Mutating a nanobody against a Caulobacter HicB-like antitoxin

A binding site made of strand, loop and helix, with exposed backbone and acidic side chains lying beside nonpolar ones, poses a mixed chemical problem. A binder has to cover the greasy surface without leaving buried polar groups short of partners. Here the site belonged to a HicB-like antitoxin domain-containing protein from Caulobacter, and the binder was a 125-residue nanobody. All structures and binding outcomes were computed predictions, and none was measured experimentally.

Target sequence: MRYFAIVESHDGEYGVSFPDLPGCVAMGATPEAALSNAVLALRDWSATYLRQEPLMPTPSSEQAVRQAYEGDIAPGAALALVALERPCLRVGC

Starting nanobody: QVQLVESGGGSVQAGGSLRLSCAASGYTSDIHTMGWFRQAPGKEREGVAALLLFGGNQYYADSVKGRFTVSLDNAKNTVYLQMNSLKPEDTALYYCAAGRPTIFGMLKPSGYKYWGQGTQVTVSA

A model of the two together, with the target as the first chain:
Amino acid sequence: MRYFAIVESHDGEYGVSFPDLPGCVAMGATPEAALSNAVLALRDWSATYLRQEPLMPTPSSEQAVRQAYEGDIAPGAALALVALERPCLRVGC
Amino acid sequence: QVQLVESGGGSVQAGGSLRLSCAASGYTSDIHTMGWFRQAPGKEREGVAALLLFGGNQYYADSVKGRFTVSLDNAKNTVYLQMNSLKPEDTALYYCAAGRPTIFGMLKPSGYKYWGQGTQVTVSA
Repeated sequence: MRYFAIVESHDGEYGVSFPDLPGCVAMGATPEAALSNAVLALRDWSATYLRQEPLMPTPSSEQAVRQAYEGDIAPGAALALVALERPCLRVGC
Repeated sequence: QVQLVESGGGSVQAGGSLRLSCAASGYTSDIHTMGWFRQAPGKEREGVAALLLFGGNQYYADSVKGRFTVSLDNAKNTVYLQMNSLKPEDTALYYCAAGRPTIFGMLKPSGYKYWGQGTQVTVSA
């Protein structure tokens, strides 16, 4: 299952926000670091959410994300597609 | 239809406290965050505080950190702004807002789609 994420920069830092996942955010010093942290944030967010809800939120299409945030996405912001990975079943993961 | 109604504004002397309320109704799927904004005469509207409805994360402008607290009463669908140690510089029209801003947009008016009509706060020296 994959979710669109908005990647923004501010004062030399990068932030990632998930439109479909309230409060699922990450930051990093580079876009790559921010997205790596977003993968972990998505995993942690999903674990917390699924303790209270039976199903993850339905991912929005790219078109729906762009329409919902039309005019609100800063110039130079990007959309990325981030996969929700299953927890590792091995000890030490 | 989303409706936001602020209350609790008034006049207070410096050092005093006020608690603003924002009663919300008609929530839609495009609302993840409640925000408090303020606008003094002749100034731009600025973000004061924001609260994520899921998980409860809080964001504050530097000028109010440690003095203001945002909170949610789920049973009443009401968001509060507790304002302590008020200063004359806090005098403004205070607005409740709702939307789903990005991480850098939590305190920016552009991140919010729905707005209340405002409640006046006046802090005298």

Numbering runs sequentially along each chain and follows no antibody scheme. In the starting model, the nanobody's CDR3 laid Thr102, Ile103 and Phe104 across the target's strands, with Arg100 beside target Tyr69. His32 in CDR1, and Leu52 and Phe54 in CDR2, gathered around the target loop containing Pro22 and Gly23. Each step applied script-chosen mutations to the reference, the best design so far, which initially was the starting nanobody.

Step 1 changed His32 to Val, Tyr59 to Ile and Ile103 to Leu, and gave a far poorer predicted binder. His32 had rested on target Pro22, Tyr59 had grazed Val25, and Ile103 had covered Gly15, Val25 and Met27. The variant could not be placed reliably, so no new contacts explained the loss, and no single mutation could be blamed.

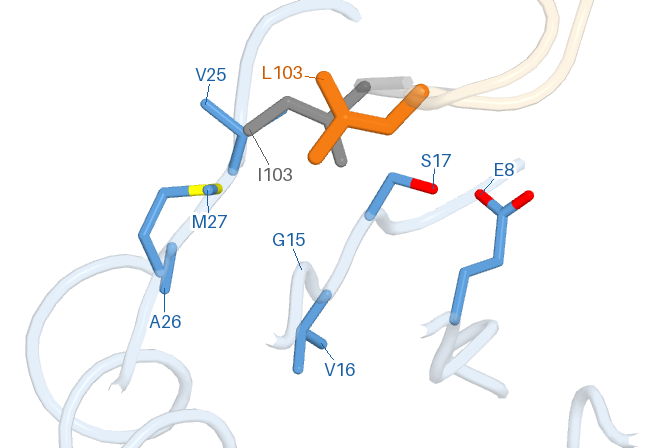
Ile103 to Leu, with the old side chain gray, the new one orange, and target residues including Gly15, Val25 and Met27 blue. Dashes in these pictures mark polar contacts in a single prediction; only those that persist from model to model count as bonds in the text.

Step 2, Arg100 to Val, Thr102 to His and Ser110 to Arg, was predicted to destabilize the complex greatly. Arg100 had hydrogen-bonded to target Tyr69 and the Pro19 backbone, while Ser110 only skimmed Asp72. Thr102 had nestled among target Ile6, Ser17 and Tyr69, hydrogen-bonding to Glu8. No dependable pose emerged, but valine lacks arginine's reach and donors, and histidine may have crowded the threonine's niche.

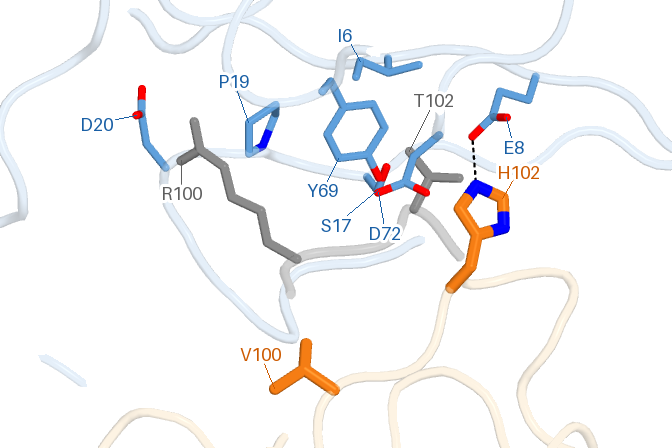
Thr102 to His and Arg100 to Val, near target Glu8, Ser17, Pro19 and Tyr69.

Step 3 paired Phe54 to Val with Arg100 to His, making a much poorer predicted binder whose position on the target was uncertain. Phe54 had leaned on target Pro22 and the helical aromatics Trp45 and Tyr49. Both replacements were shorter, so the variant may have lost that packing along with the arginine's reach toward the target loop.

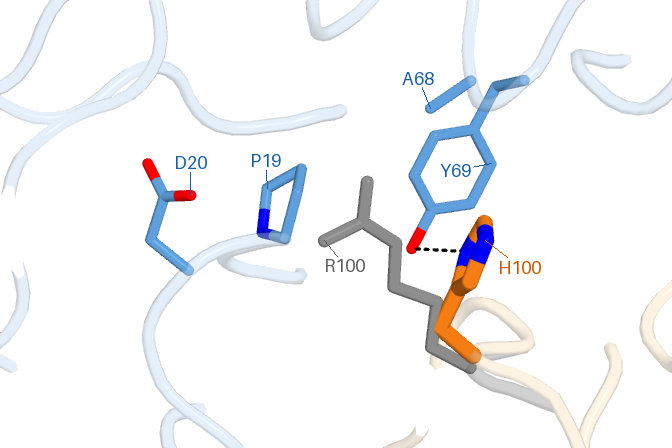
Arg100 to His, beside target Pro19, Asp20, Ala68 and Tyr69.

In step 4, Tyr59 to Glu, Phe104 to Arg and Ser110 to Arg were predicted to destabilize the complex severely. Tyr59 and Ser110 had been peripheral, whereas Phe104 had spread over target Glu8, Ser9, His10, Tyr14, Gly15 and Met27. No credible arrangement remained. A flexible, charged chain was plausibly a poor substitute for a flat ring on those strands, even with a glutamate nearby.

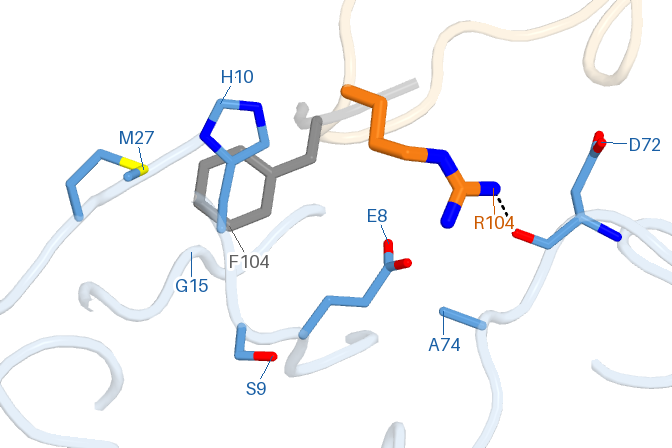
Phe104 to Arg, with target Glu8, His10, Gly15 and Met27.

Step 5 combined His32 to Val, Phe54 to Leu and Phe104 to Ser, and the result was a far poorer predicted binder. It removed rings from both the target's Pro22 loop and its strands, and serine could cover little of what Phe104 had buried. Lost packing was a reasonable inference, although the modelled pose was too doubtful to confirm it.

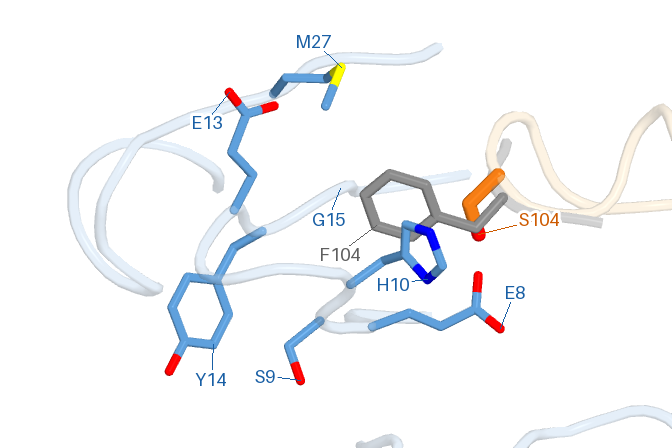
Phe104 to Ser, overlaid on the reference pose by target Glu8, His10, Tyr14 and Met27.

Phe54 to Leu, Ile103 to Phe and Ser110 to Glu made step 6 a poorer predicted binder, again without a trustworthy pose. Leucine offered less surface to target Trp45 and Tyr49, phenylalanine may have been too bulky against Val25 and Met27, and glutamate could have repelled Asp72. The starting nanobody remained the reference.

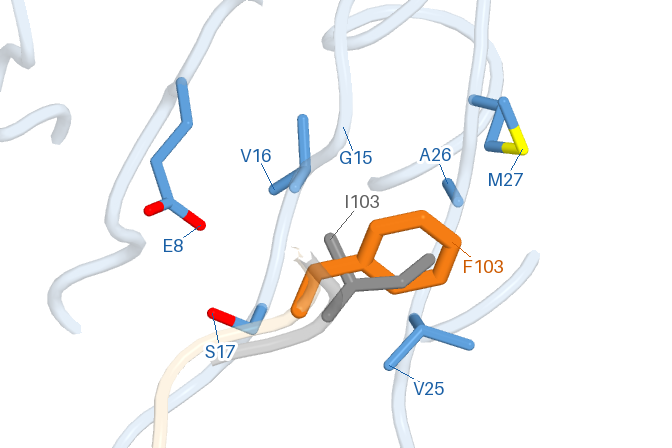
Ile103 to Phe, among target Gly15, Ser17, Val25 and Met27.

Step 7 changed His32 to Tyr, Leu52 to Pro and Arg100 to Lys, and gave a better predicted binder. Tyr32 only brushed target Pro22, but neighbouring Ile31 now packed against Pro22, Trp45 and Tyr49. Pro52 kept the contact with target Gly23, perhaps while stiffening CDR2. Lys100 lost the arginine's side-chain hydrogen bonds, yet lay against target Pro22 and Tyr69 and retained its backbone bond to the latter. All three mutations entered the reference, with their separate contributions unresolved.

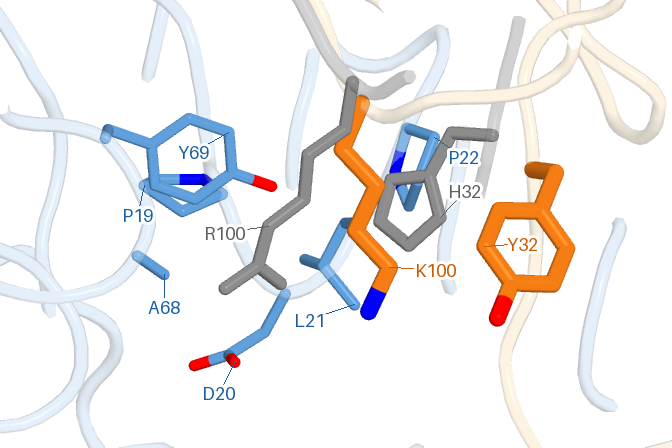
Arg100 to Lys and His32 to Tyr, around target Pro19, Pro22 and Tyr69.

Step 8, Tyr32 to Phe with Phe104 to Met, was predicted to destabilize the complex sharply, leaving no well-defined binding mode. Tyr32 had hardly met target Pro22, whereas Phe104 had been broadly engaged from Glu8 across to Met27. That made the methionine the likelier cause, and suggested that position 104 needed a ring's shape as well as hydrophobicity.

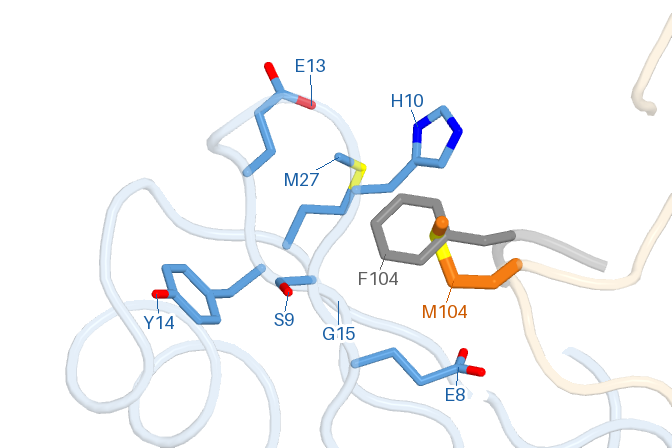
Phe104 to Met, superimposed on the reference pose near target Glu8, His10, Gly15 and Met27.

In step 9, Lys100 to Arg and Gly111 to His were predicted to stabilize the complex, and both were carried forward. Arg100 kept the contact with target Pro22 and the backbone bond to Tyr69, but no longer packed against that tyrosine; His111 and Thr102 now did. Where glycine had merely grazed target Asp72, His111 hydrogen-bonded to its backbone. Asp72 also gained a salt bridge from nanobody Lys108 and packing from Ser110, so the benefit may have come from seating this stretch of CDR3 more closely.

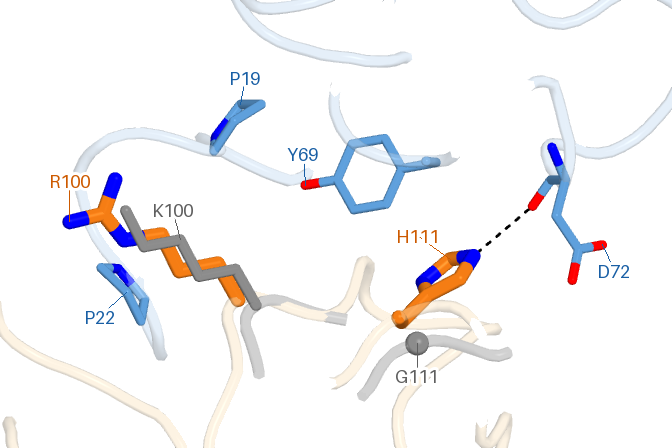
Lys100 to Arg and Gly111 to His, with target Pro19, Pro22, Tyr69 and Asp72.

Step 10 introduced Thr33 to Val, Pro52 to Gly and Ile103 to Leu, producing a poorer predicted binder. Val33 lost the threonine's light touch on target Pro22 and Gly23, and Gly52 let go of Gly23. Ile31 also left its patch, although Tyr32 gained contacts with target Pro19 and Pro22. Leu103 kept its backbone bond to target Ser17 and its packing on Val25 and Met27, but not Gly15. A looser CDR2 was one possible explanation.

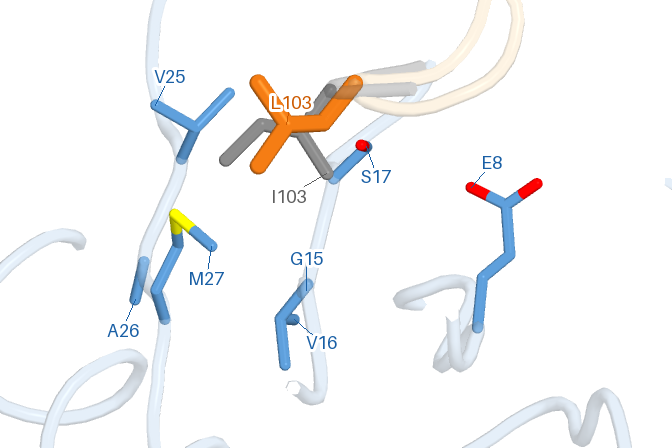
Ile103 to Leu, facing target Gly15, Ser17, Val25 and Met27.

Tyr32 to His, Leu53 to Phe and Gln58 to Thr made step 11 a better predicted binder and the new reference. The restored His32 settled onto target Pro22, Phe54 gained contact with it, and Phe53 touched it lightly where leucine had made no lasting contact. Thr102 picked up target Ile6, while Ile31 withdrew from Pro22, Trp45 and Tyr49. Position 58 stayed off the interface. Aromatic faces pack well against proline, which may account for the gain.

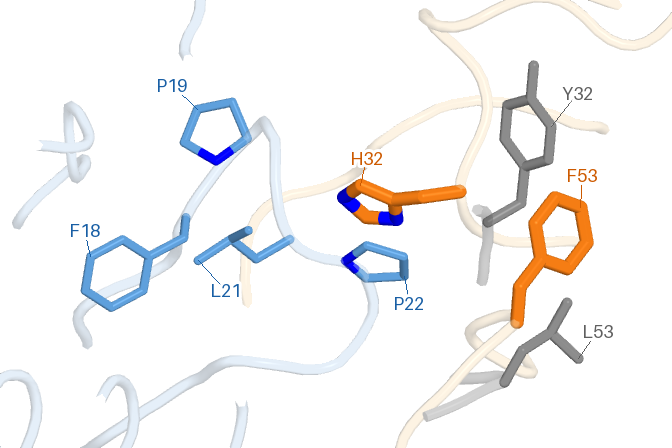
Tyr32 to His and Leu53 to Phe, by target Phe18, Pro19, Leu21 and Pro22.

Step 12, His32 to Val with His111 to Asn, was predicted to destabilize the complex. Valine still lay against target Pro22, and Asn111 only skimmed Asp72, as His111 itself did in this reference. The contacts therefore did not explain the loss.

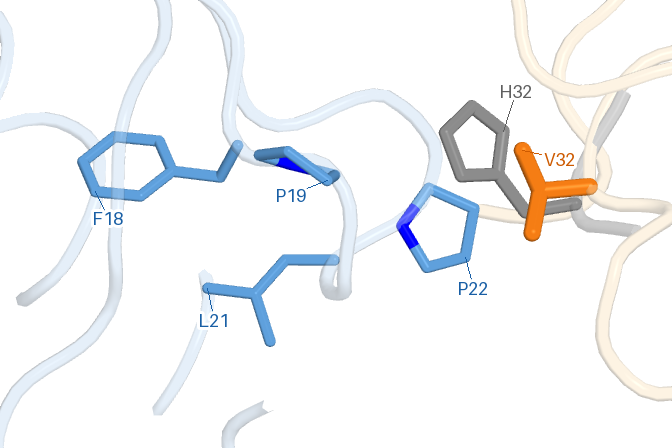
His32 to Val, next to target Phe18, Pro19, Leu21 and Pro22.

Step 13 changed Ile31 to Val, Ile103 to Leu and His111 to Gly, and left predicted binding about the same, so the reference stood. Position 31 remained disengaged and position 111 marginal. Leu103 reproduced the isoleucine's packing and its backbone bond to target Ser17. Elsewhere, Arg100 gained a hydrogen bond to the target's Pro19 backbone, and Thr102 lost contact with Ser17. In this combination, leucine was tolerated and His111 was dispensable.

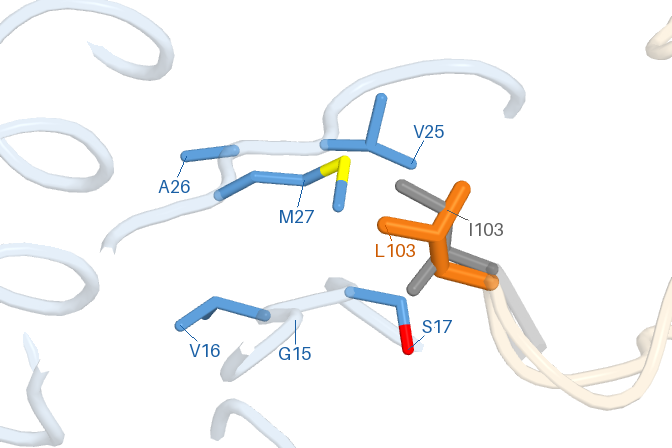
Ile103 to Leu, against target Gly15, Val16, Ser17, Val25 and Met27.

In step 14, Tyr59 to Glu, Ile103 to Pro and Ser110 to Asn yielded a far poorer predicted binder that could not be positioned with confidence. Of the replaced residues, only Ile103 had been closely engaged. Proline lacks an amide hydrogen and restricts the backbone, so it may have broken the bond to target Ser17, though a new charge near Val25 could also have hurt.

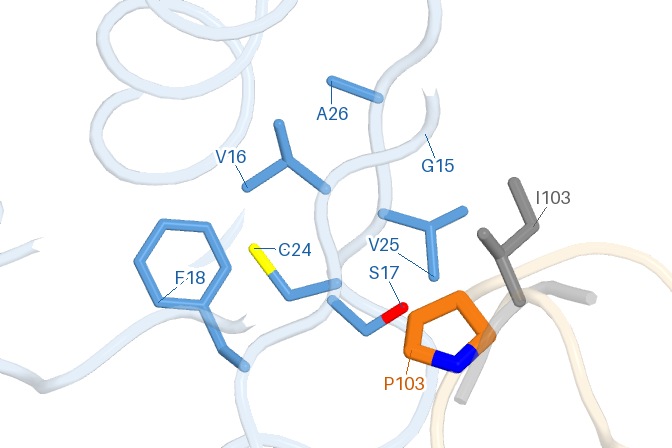
Ile103 to Pro, laid onto the reference pose with target Gly15, Ser17 and Val25.

Step 15, Thr102 to Asn, Ile103 to Ser and Phe104 to Asn, was predicted to destabilize the complex heavily. This segment had covered the target's strands, including nonpolar Ile6, Val25 and Met27. No reliable pose was found, and the polar replacements presumably gained too little from burial there to repay their loss of water.

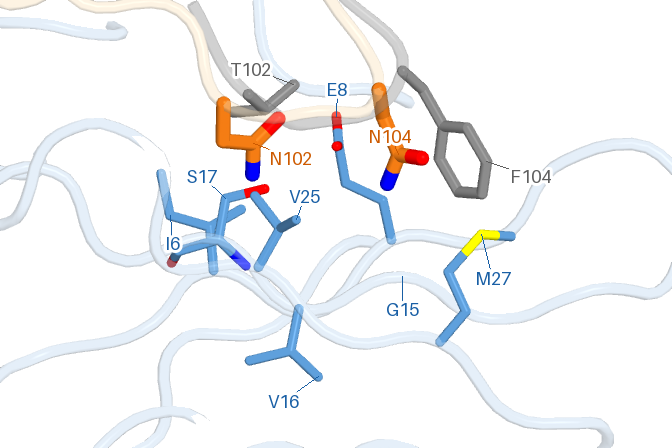
Thr102 to Asn and Phe104 to Asn, placed on the reference pose near target Ile6, Glu8, Ser17 and Met27.

Step 16 paired Pro52 to Leu with Pro101 to Tyr and gave a much poorer predicted binder, with no settled placement. Pro52 had rested on target Gly23, as leucine had at the start, while Pro101 made no consistent target contact. Since leucine had been accommodated before, the loss hinted that Pro101 shaped CDR3 for its neighbours, although that mutation was never isolated.

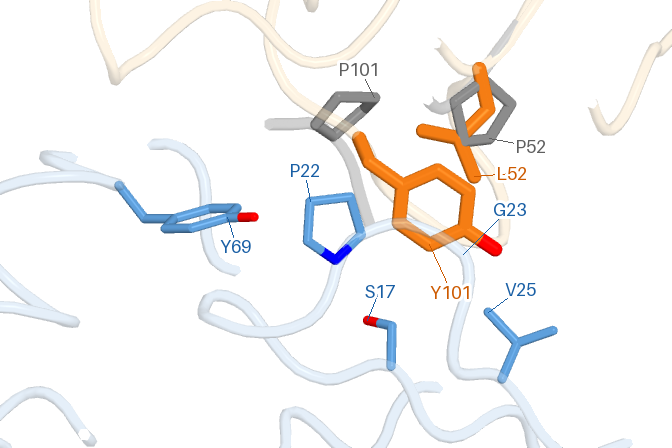
Pro101 to Tyr and Pro52 to Leu, with target Ser17, Pro22, Gly23, Val25 and Tyr69.

The best design was the reference from step 11, a far better predicted binder than the start, with an interface modelled at moderate confidence. Its net mutations were Leu52 to Pro, Leu53 to Phe, Gln58 to Thr and Gly111 to His.

Final nanobody: QVQLVESGGGSVQAGGSLRLSCAASGYTSDIHTMGWFRQAPGKEREGVAALPFFGGNTYYADSVKGRFTVSLDNAKNTVYLQMNSLKPEDTALYYCAAGRPTIFGMLKPSHYKYWGQGTQVTVSA

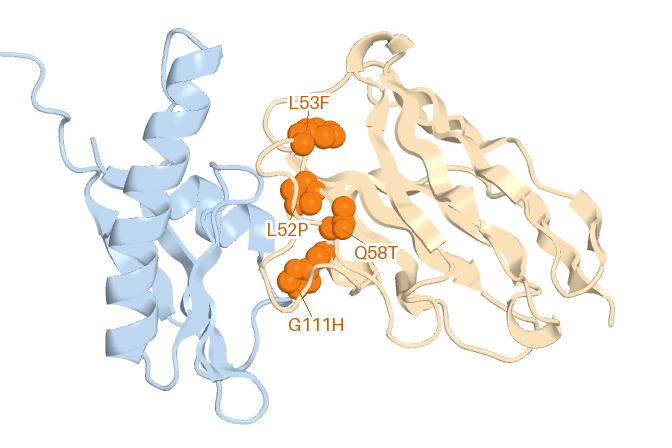
The whole final complex, with the target pale blue, the nanobody pale orange, and side chains that differ from the start as orange spheres.

On the target's strands, the predictions favored a small hydroxyl-bearing Thr102 bonded to Glu8, an aliphatic residue at 103 with its backbone free to bond to Ser17, and the flat ring of Phe104. Around the target's loop, they favored His32 on Pro22, Pro52 on Gly23, and aromatic Phe54 spanning Pro22, Trp45, Thr48 and Tyr49. Position 100 suited a long, basic side chain, and in the final model Arg100 held target Tyr69 and formed a salt bridge with Asp20. Because mutations always came in groups, these preferences remained inferences. The combinations to avoid were those that shortened positions 54 or 100, put valine at 32, replaced Pro101, Thr102 or Phe104, or placed a polar residue, an aromatic ring or proline at 103.